Client: The target is an Ig-like domain-containing protein from Neisseriaceae.

Target sequence: MKKALFLALCGLFAAAAHAGCTESGQQCVHYKNGNVAGEGACSVKKCQTPTGSSLSWKQKNGPAVSVETDAKSGKTLVNKKPGGQVKNGNAASMGLTCYAADANKNEQFCATSY

Starting nanobody: QVQLQESGGGLVQAGGSLRLSCKASGITVSNYLMTWYRQAPGKERELVALINKGGRTLTVDSVKGRFTISRDNVQNTVYLEMNNLKPEDTAVYYCNAFSESTGAKYWGQGTQVTVSS

Backbone model:
């Protein structure tokens, strides 16, 4: 299907999947032991499918991050390991949502979202 | 009914200035994280600047020193002061309100900024 010019751009980063995916420029922060290990602009990809949801981004000069939640079980994986959203009050006050693996809550991956 | 209404966009030559306004109704802006985003043709929507409930601000590196976000609690309005505008600043600018306590999010309809060389 030929799309309007602006619609074509919205769909271009949805890989091969028909998932409702969007990408946006955000601010991302990587924390280690409560300290900023890295921060900067990031492109956050957010996808929603009948089977689950995902967020992913690449930290500037740092790791790739994936957060995947299964719709049926509610199980969340952070970088393919069991984990989920964690509280970080300073980050939250600046619009950051933070994630960590259950096995390593000292390392947190945070991004602004809309 | 919550509404965010952006205004102040337009056509301006490079080096010029504009001030965008985001007037809110149905919410009090000082109770929200208020953010300006922009989306240029062919590009992803991107964060530009934000102001939190306590008045702290963040401005992304690409516009730091040129753009300033501010809030007027009496007028229930958030501003984006844009100086030394460049062609790459051409985009639709969106206002966003986010409540960290409830998760509520609201978007405005956007205002076009066009910077000619």
């Amino acid at each position: 299907m030929k799309k309007a010019l602006f619609l074509a751009l919205c769909g271009l980063f949805a890989a091969a999947a028909h998932a409702g995916c969007t990408e946006s420029g955000q601010q991302c922060v990587h924390y280690k032991n409560g300290n900023v290990a890295g921060e900067g602009a990031c492109s956050v990809k957010k996808c929603q499918t009948p089977t689950g949801s995902s967020l992913s981004w690449k930290q500037k000069n740092g790791p790739a991050v994936s957060v995947e939640t299964d719709a049926k079980s509610g199980k969340t994986l952070v970088n393919k390991k069991p984990g989920g959203q964690v509280k970080n009050g300073n980050a939250a006050s600046m619009g950051l949502t933070c994630y960590a693996a259950d096995a390593n809550k000292n390392e947190q991956f945070c991004a602004t979202s809309y | 009914q919550v509404q965010l209404q952006e205004s102040g966009g337009g056509l301006v030559q490079a080096g010029g200035s504009l001030r965008l306004s985001c007037k809110a109704s149905g919410i009090t802006v000082s109770n929200y994280l208020m953010t300006w985003y922009r989306q240029a043709p062919g590009k992803e929507r991107e964060l530009v600047a934000l102001i939190n409930k306590g008045g702290r601000t963040l401005t992304v590196d690409s516009v730091k020193g040129r753009f300033t976000i501010s809030r007027d609690n009496v007028q229930n309005t958030v501003y984006l002061e844009m100086n030394n505008l460049k062609p790459e600043d051409t985009a639709v600018y969106y206002c966003n309100a986010f409540s960290e306590s409830t998760g509520a999010k609201y978007w405005g309809q956007g205002t076009q900024v066009t910077v000619s060389s």

Consultant: All structures and binding effects discussed here are computed, and none is measured.

Client: Numbering each chain sequentially, what happens when the binder's leucine 50, in CDR2, goes to tryptophan?

Consultant: That is predicted to destabilize the complex severely. Leu50 packs against the target's Met94, and with tryptophan there is no reliable docking arrangement. Both side chains are hydrophobic, so the likely trouble is fitting the much larger ring.

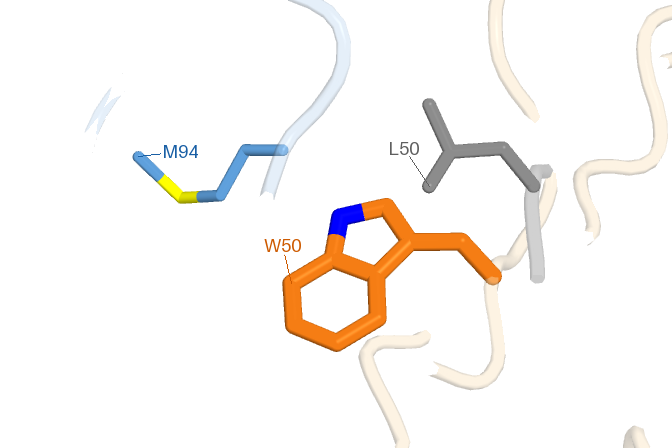
Leucine 50 to tryptophan beside Met94, with the old side chain gray, the new one orange and target residues blue. Throughout, dashed lines are the polar contacts of just the one model drawn; the description keeps to bonds found in a majority of the models.

Client: What about phenylalanine 98 to lysine with lysine 105 to arginine, both in CDR3?

Consultant: This candidate ranks higher and becomes the running best. Phe98 has no consistent contact, whereas Lys98 just reaches the target's Gly95, Thr97 and Ser113. Arg105 packs on the target's Tyr114 as lysine did, though without the hydrogen bond to its backbone. A flexible, polar side chain may suit the surface near position 98, but neither edit can be credited alone.

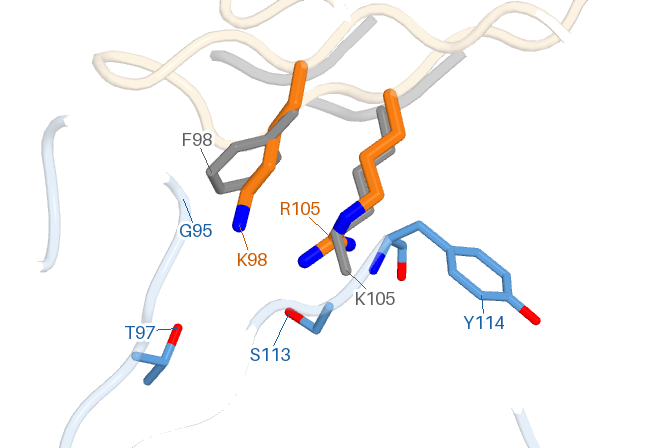
Phenylalanine 98 to lysine and lysine 105 to arginine, with the target's Gly95, Thr97, Ser113 and Tyr114.

Client: And leucine 33 to serine, in CDR1?

Consultant: It is a far poorer predicted binder. Leu33 rests against the target's Met94, and the serine version has no dependable placement. A small hydroxyl side chain probably cannot replace leucine's hydrophobic cover for the methionine.

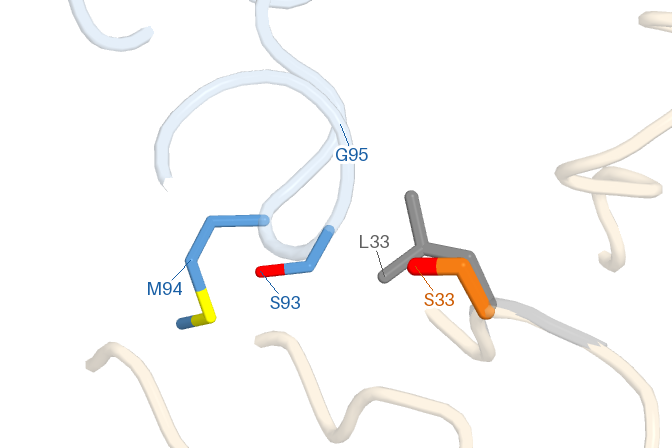
Leucine 33 to serine, overlaid on the earlier pose, with the target's Ser93, Met94 and Gly95.

Client: How does CDR2 take arginine 56 to lysine plus threonine 57 to histidine?

Consultant: The candidate ranks about level, and the running best stands. Lys56 lies against the target's Met94 as arginine does, plausibly because both offer a long aliphatic stem. His57, like threonine, only grazes that methionine.

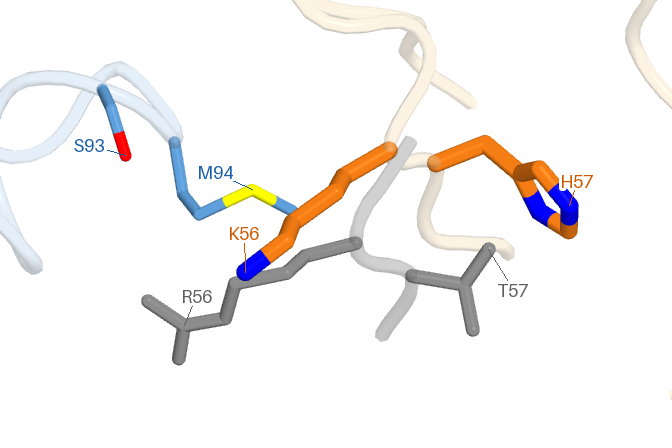
Arginine 56 to lysine and threonine 57 to histidine, near the target's Ser93 and Met94.

Client: What does leucine 58 to arginine do, also in CDR2?

Consultant: The nanobody is predicted to bind much more weakly. Leu58 packs against the target's Gln27, while the arginine variant finds no convincing fit. A long, charged side chain may be hard to accommodate where a compact hydrophobic one sits.

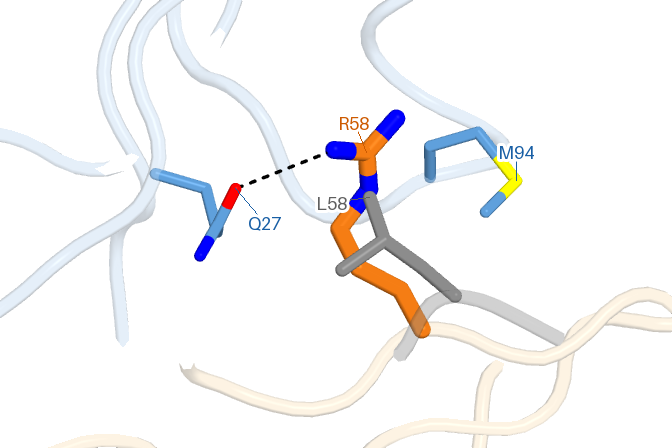
Leucine 58 to arginine, with the target's Gln27 and Met94.

Client: Suppose asparagine 52 goes to glutamine in CDR2, and glutamate 100 to histidine in CDR3.

Consultant: The pair ranks far lower. Asn52 hydrogen-bonds to the backbone of the target's Ser93 and packs on Met94, while Glu100 only brushes Ala92 and Ser93. With both replaced, the binding mode is uncertain. Glutamine's extra carbon could push the amide out of position, though the histidine may also contribute.

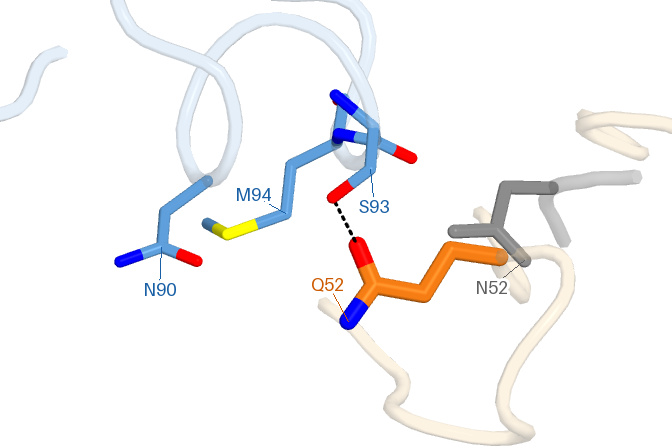
Asparagine 52 to glutamine, with the target's Asn90, Ser93 and Met94.

Client: What of arginine 56 to tryptophan with lysine 98 to serine?

Consultant: Together they are predicted to destabilize the complex greatly, leaving no trustworthy pose. A rigid ring replaces the flexible stem lying on the target's Met94, and serine may be too short to reach toward Ser113 as Lys98 does. Either could be responsible.

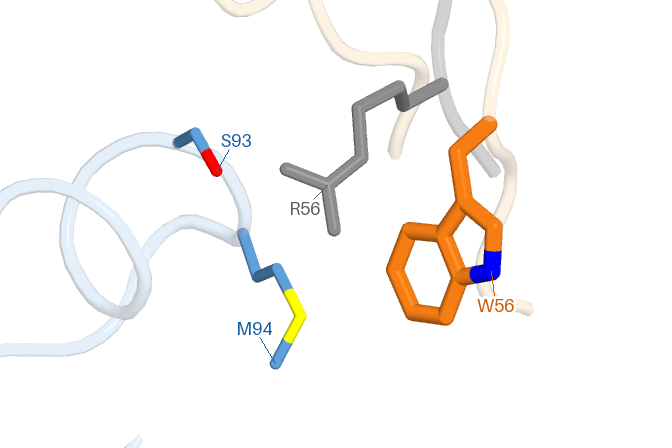
Arginine 56 to tryptophan, with the target's Ser93 and Met94.

Client: And asparagine 52 to tryptophan alone?

Consultant: That gives a much poorer predicted binder, which cannot be placed with confidence. Tryptophan removes the small amide that bonds to the target's Ser93 backbone and adds bulk beside Met94. I infer that this site needs a closely fitting polar group.

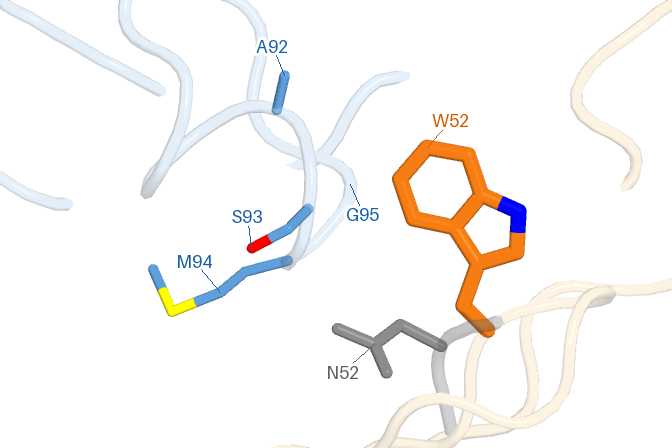
Asparagine 52 to tryptophan, with the target's Ala92, Ser93, Met94 and Gly95.

Client: How does leucine 58 to aspartate fare?

Consultant: It ranks far below the running best. Leucine's packing on the target's Gln27 gives way to an unresolved binding mode. Since arginine fares similarly, losing the leucine's shape and hydrophobic surface is a likelier explanation than the sign of the charge.

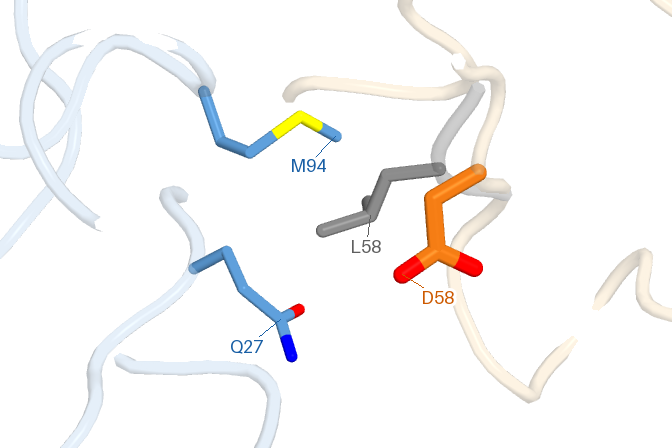
Leucine 58 to aspartate, overlaid on the earlier pose, with the target's Gln27 and Met94.

Client: What about glycine 103 to aspartate, in CDR3?

Consultant: This edit is predicted to stabilize the complex, and it joins Lys98 and Arg105 in the running best. Neither glycine nor aspartate makes steady contact with the target. Elsewhere, the binder's Lys98 gains hydrogen bonds to the backbone and side chain of the target's Ser113, and the binder's Asn52 gains packing on Ser93, while Leu50 loses its packing on Met94. Replacing a flexible glycine may settle the loop, an indirect effect the contacts cannot confirm.

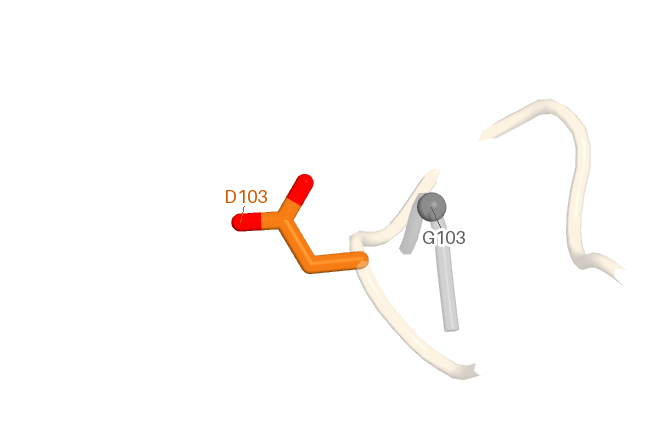
Glycine 103 to aspartate, with no target residue close enough to be drawn.

Client: And arginine 105 to tyrosine?

Consultant: The candidate is predicted to bind more tightly, so Tyr105 is carried forward. In the preceding design, Arg105 packs on the target's Tyr114 and bonds to its backbone, but also sits near the target's positively charged Lys46. Tyrosine keeps the packing without that hydrogen bond, and the binder's Lys98 loses its bond to the Ser113 side chain. Relief from charge repulsion and an aromatic partner for Tyr114 plausibly outweigh those losses.

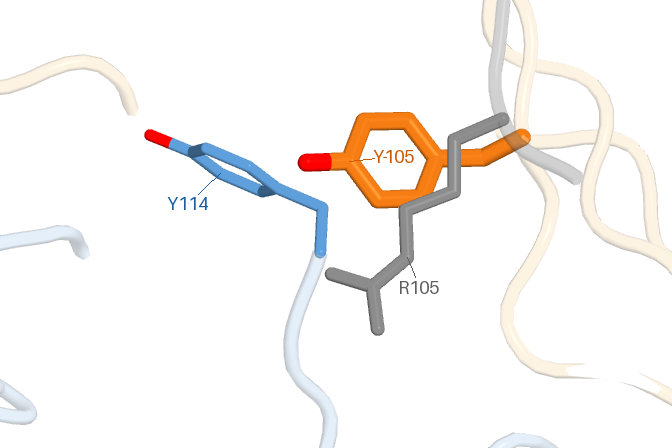
Arginine 105 to tyrosine, beside the target's Tyr114.

Client: What happens with leucine 58 to isoleucine?

Consultant: It is a poorer predicted binder. Ile58 packs on the target's Met94 instead of Gln27, and the binder's Val60 takes up contact with Gln27. Isoleucine is just as hydrophobic but branches nearer the backbone, which suggests that shape matters here too.

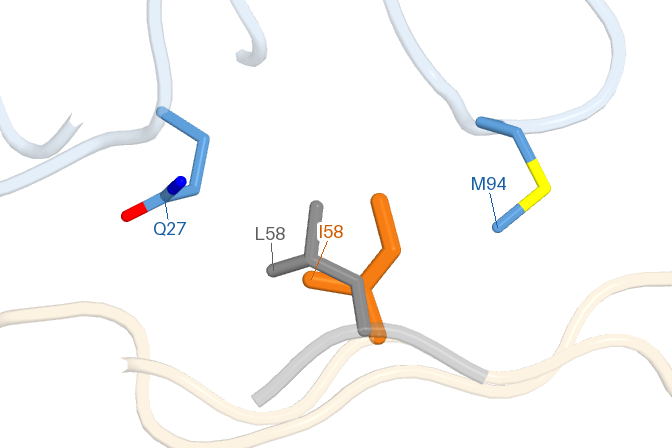
Leucine 58 to isoleucine, with the target's Gln27 and Met94.

Client: How about lysine 98 to serine with glutamate 100 to tyrosine?

Consultant: This candidate ranks far lower, and its docking is unreliable. Lys98 in the running best bonds to the backbone of the target's Ser113, a distance serine probably cannot span. Glu100 has only a glancing contact with the target's Ala92 and Ser93, but a bulky ring there could do its own harm.

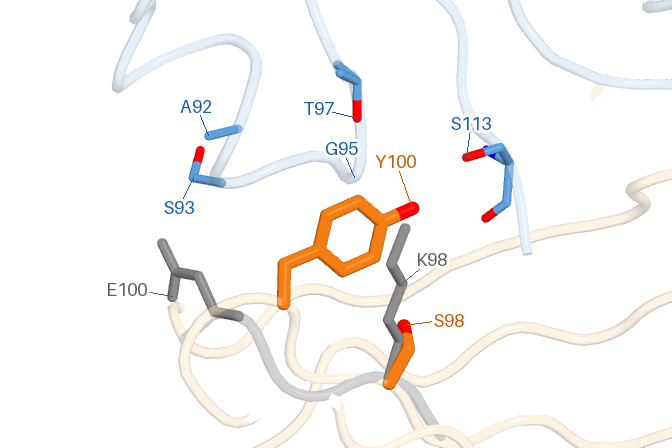
Lysine 98 to serine and glutamate 100 to tyrosine, overlaid on the earlier pose, with the target's Ala92, Ser93, Gly95, Thr97 and Ser113.

Client: And lysine 98 to serine with tyrosine 105 to phenylalanine?

Consultant: Predicted binding is much weaker, with no credible arrangement of the chains. Phenylalanine retains a ring that could pack on the target's Tyr114, so suspicion falls on losing the lysine's bond to Ser113. Every candidate with Ser98 fares badly, although each also carries another edit.

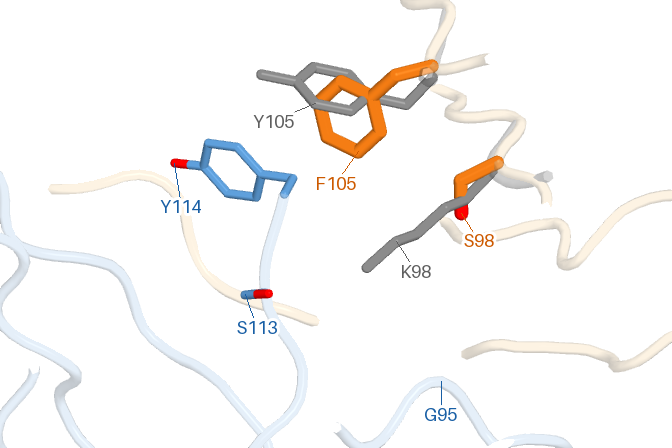
Lysine 98 to serine and tyrosine 105 to phenylalanine, overlaid on the earlier pose, with the target's Gly95, Ser113 and Tyr114.

Client: What does asparagine 52 to aspartate do?

Consultant: It is predicted to destabilize the complex sharply, and no firm pose emerges. Aspartate matches asparagine's size but is charged and cannot donate a hydrogen bond, which may be what the target's Ser93 backbone requires. Alongside the glutamine and tryptophan results, this suggests that both length and the neutral amide matter.

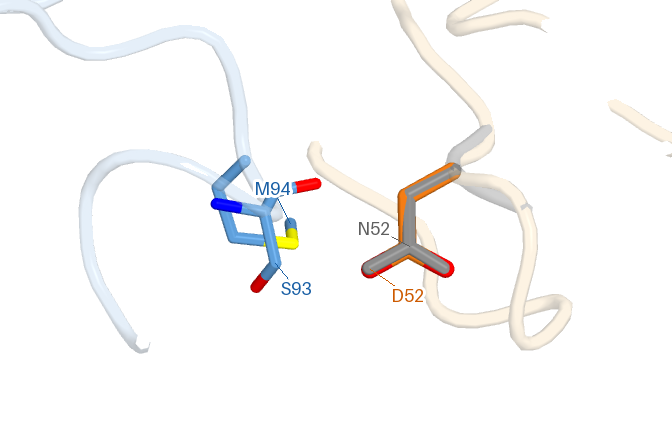
Asparagine 52 to aspartate, overlaid on the earlier pose, with the target's Ser93 and Met94.

Client: What about leucine 33 to histidine?

Consultant: That ranks lower. His33 gives up packing on the target's Met94, instead bonding to the Ser93 backbone and lying against Gly95. The binder's Leu50 regains contact with Met94, and Lys98 regains its bond to the Ser113 side chain. These gains apparently fall short of replacing leucine's hydrophobic contact, in keeping with the serine result.

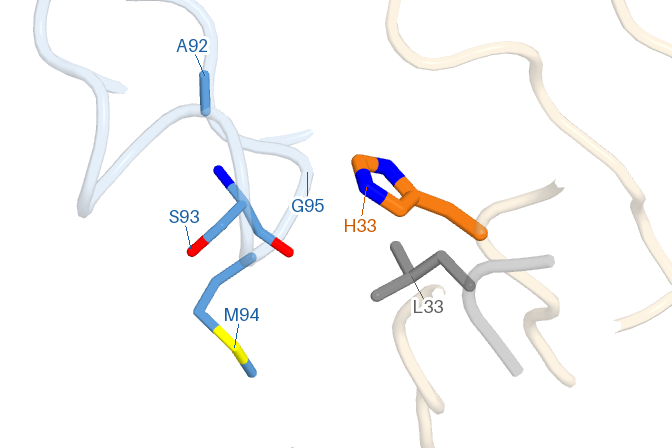
Leucine 33 to histidine, with the target's Ala92, Ser93, Met94 and Gly95.

Client: And arginine 56 to tryptophan with leucine 58 to histidine?

Consultant: The result is a far poorer predicted binder with no well-defined pose. The edits replace side chains that pack on the target's Met94 and Gln27, respectively. Both rings may fit badly, but their effects cannot be separated.

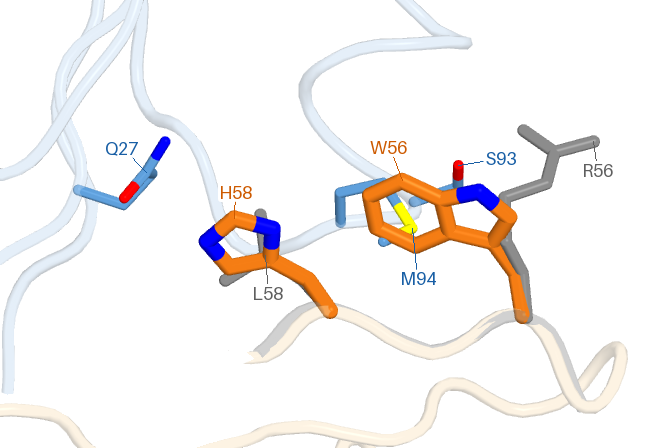
Arginine 56 to tryptophan and leucine 58 to histidine, overlaid on the earlier pose, with the target's Gln27, Ser93 and Met94.

Client: Which design comes out best overall?

Consultant: The one carrying phenylalanine 98 to lysine, glycine 103 to aspartate and, by way of arginine, lysine 105 to tyrosine. It ranks far higher than the start, and its interface is predicted with confidence.

Final sequence: QVQLQESGGGLVQAGGSLRLSCKASGITVSNYLMTWYRQAPGKERELVALINKGGRTLTVDSVKGRFTISRDNVQNTVYLEMNNLKPEDTAVYYCNAKSESTDAYYWGQGTQVTVSS

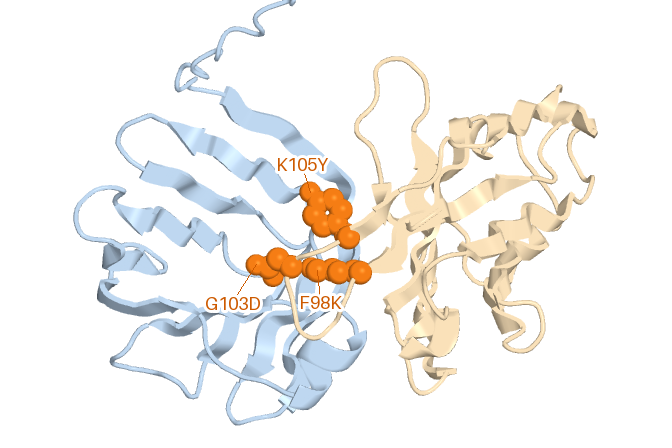
The final complex, with the target pale blue, the binder pale orange and side chains that differ from the start as orange spheres.

Client: So what does this target want from a binder?

Consultant: The predictions favor surrounding the target's helical Met94 with the binder's Leu33, Asn52 and a long, flexible side chain at 56, either arginine or possibly lysine. Asn52 also supplies a short, neutral amide for the target's Ser93 backbone, and leucine at 58 suits the target's Gln27. In CDR3, they favor lysine at 98 reaching the target's Ser113, aspartate at 103 away from the interface, and tyrosine at 105 against the target's Tyr114.

The framework carries contacts too, although no edit tests them. The binder's Arg45 and Leu47 form backbone hydrogen bonds with Gly25 in a target strand, Tyr37 bonds to the target's Gln26, Glu44 bonds to its Ser43, and Tyr37 and Trp107 pack on its Tyr114.

The predictions disfavor polar replacements at binder position 33, tryptophan at 50, a larger or charged residue at 52, and charge or altered branching at 58. Arginine at 105, near the target's Lys46, is less favored than tyrosine. Serine at 98 and tryptophan at 56 also look best avoided, though that evidence comes only from paired edits.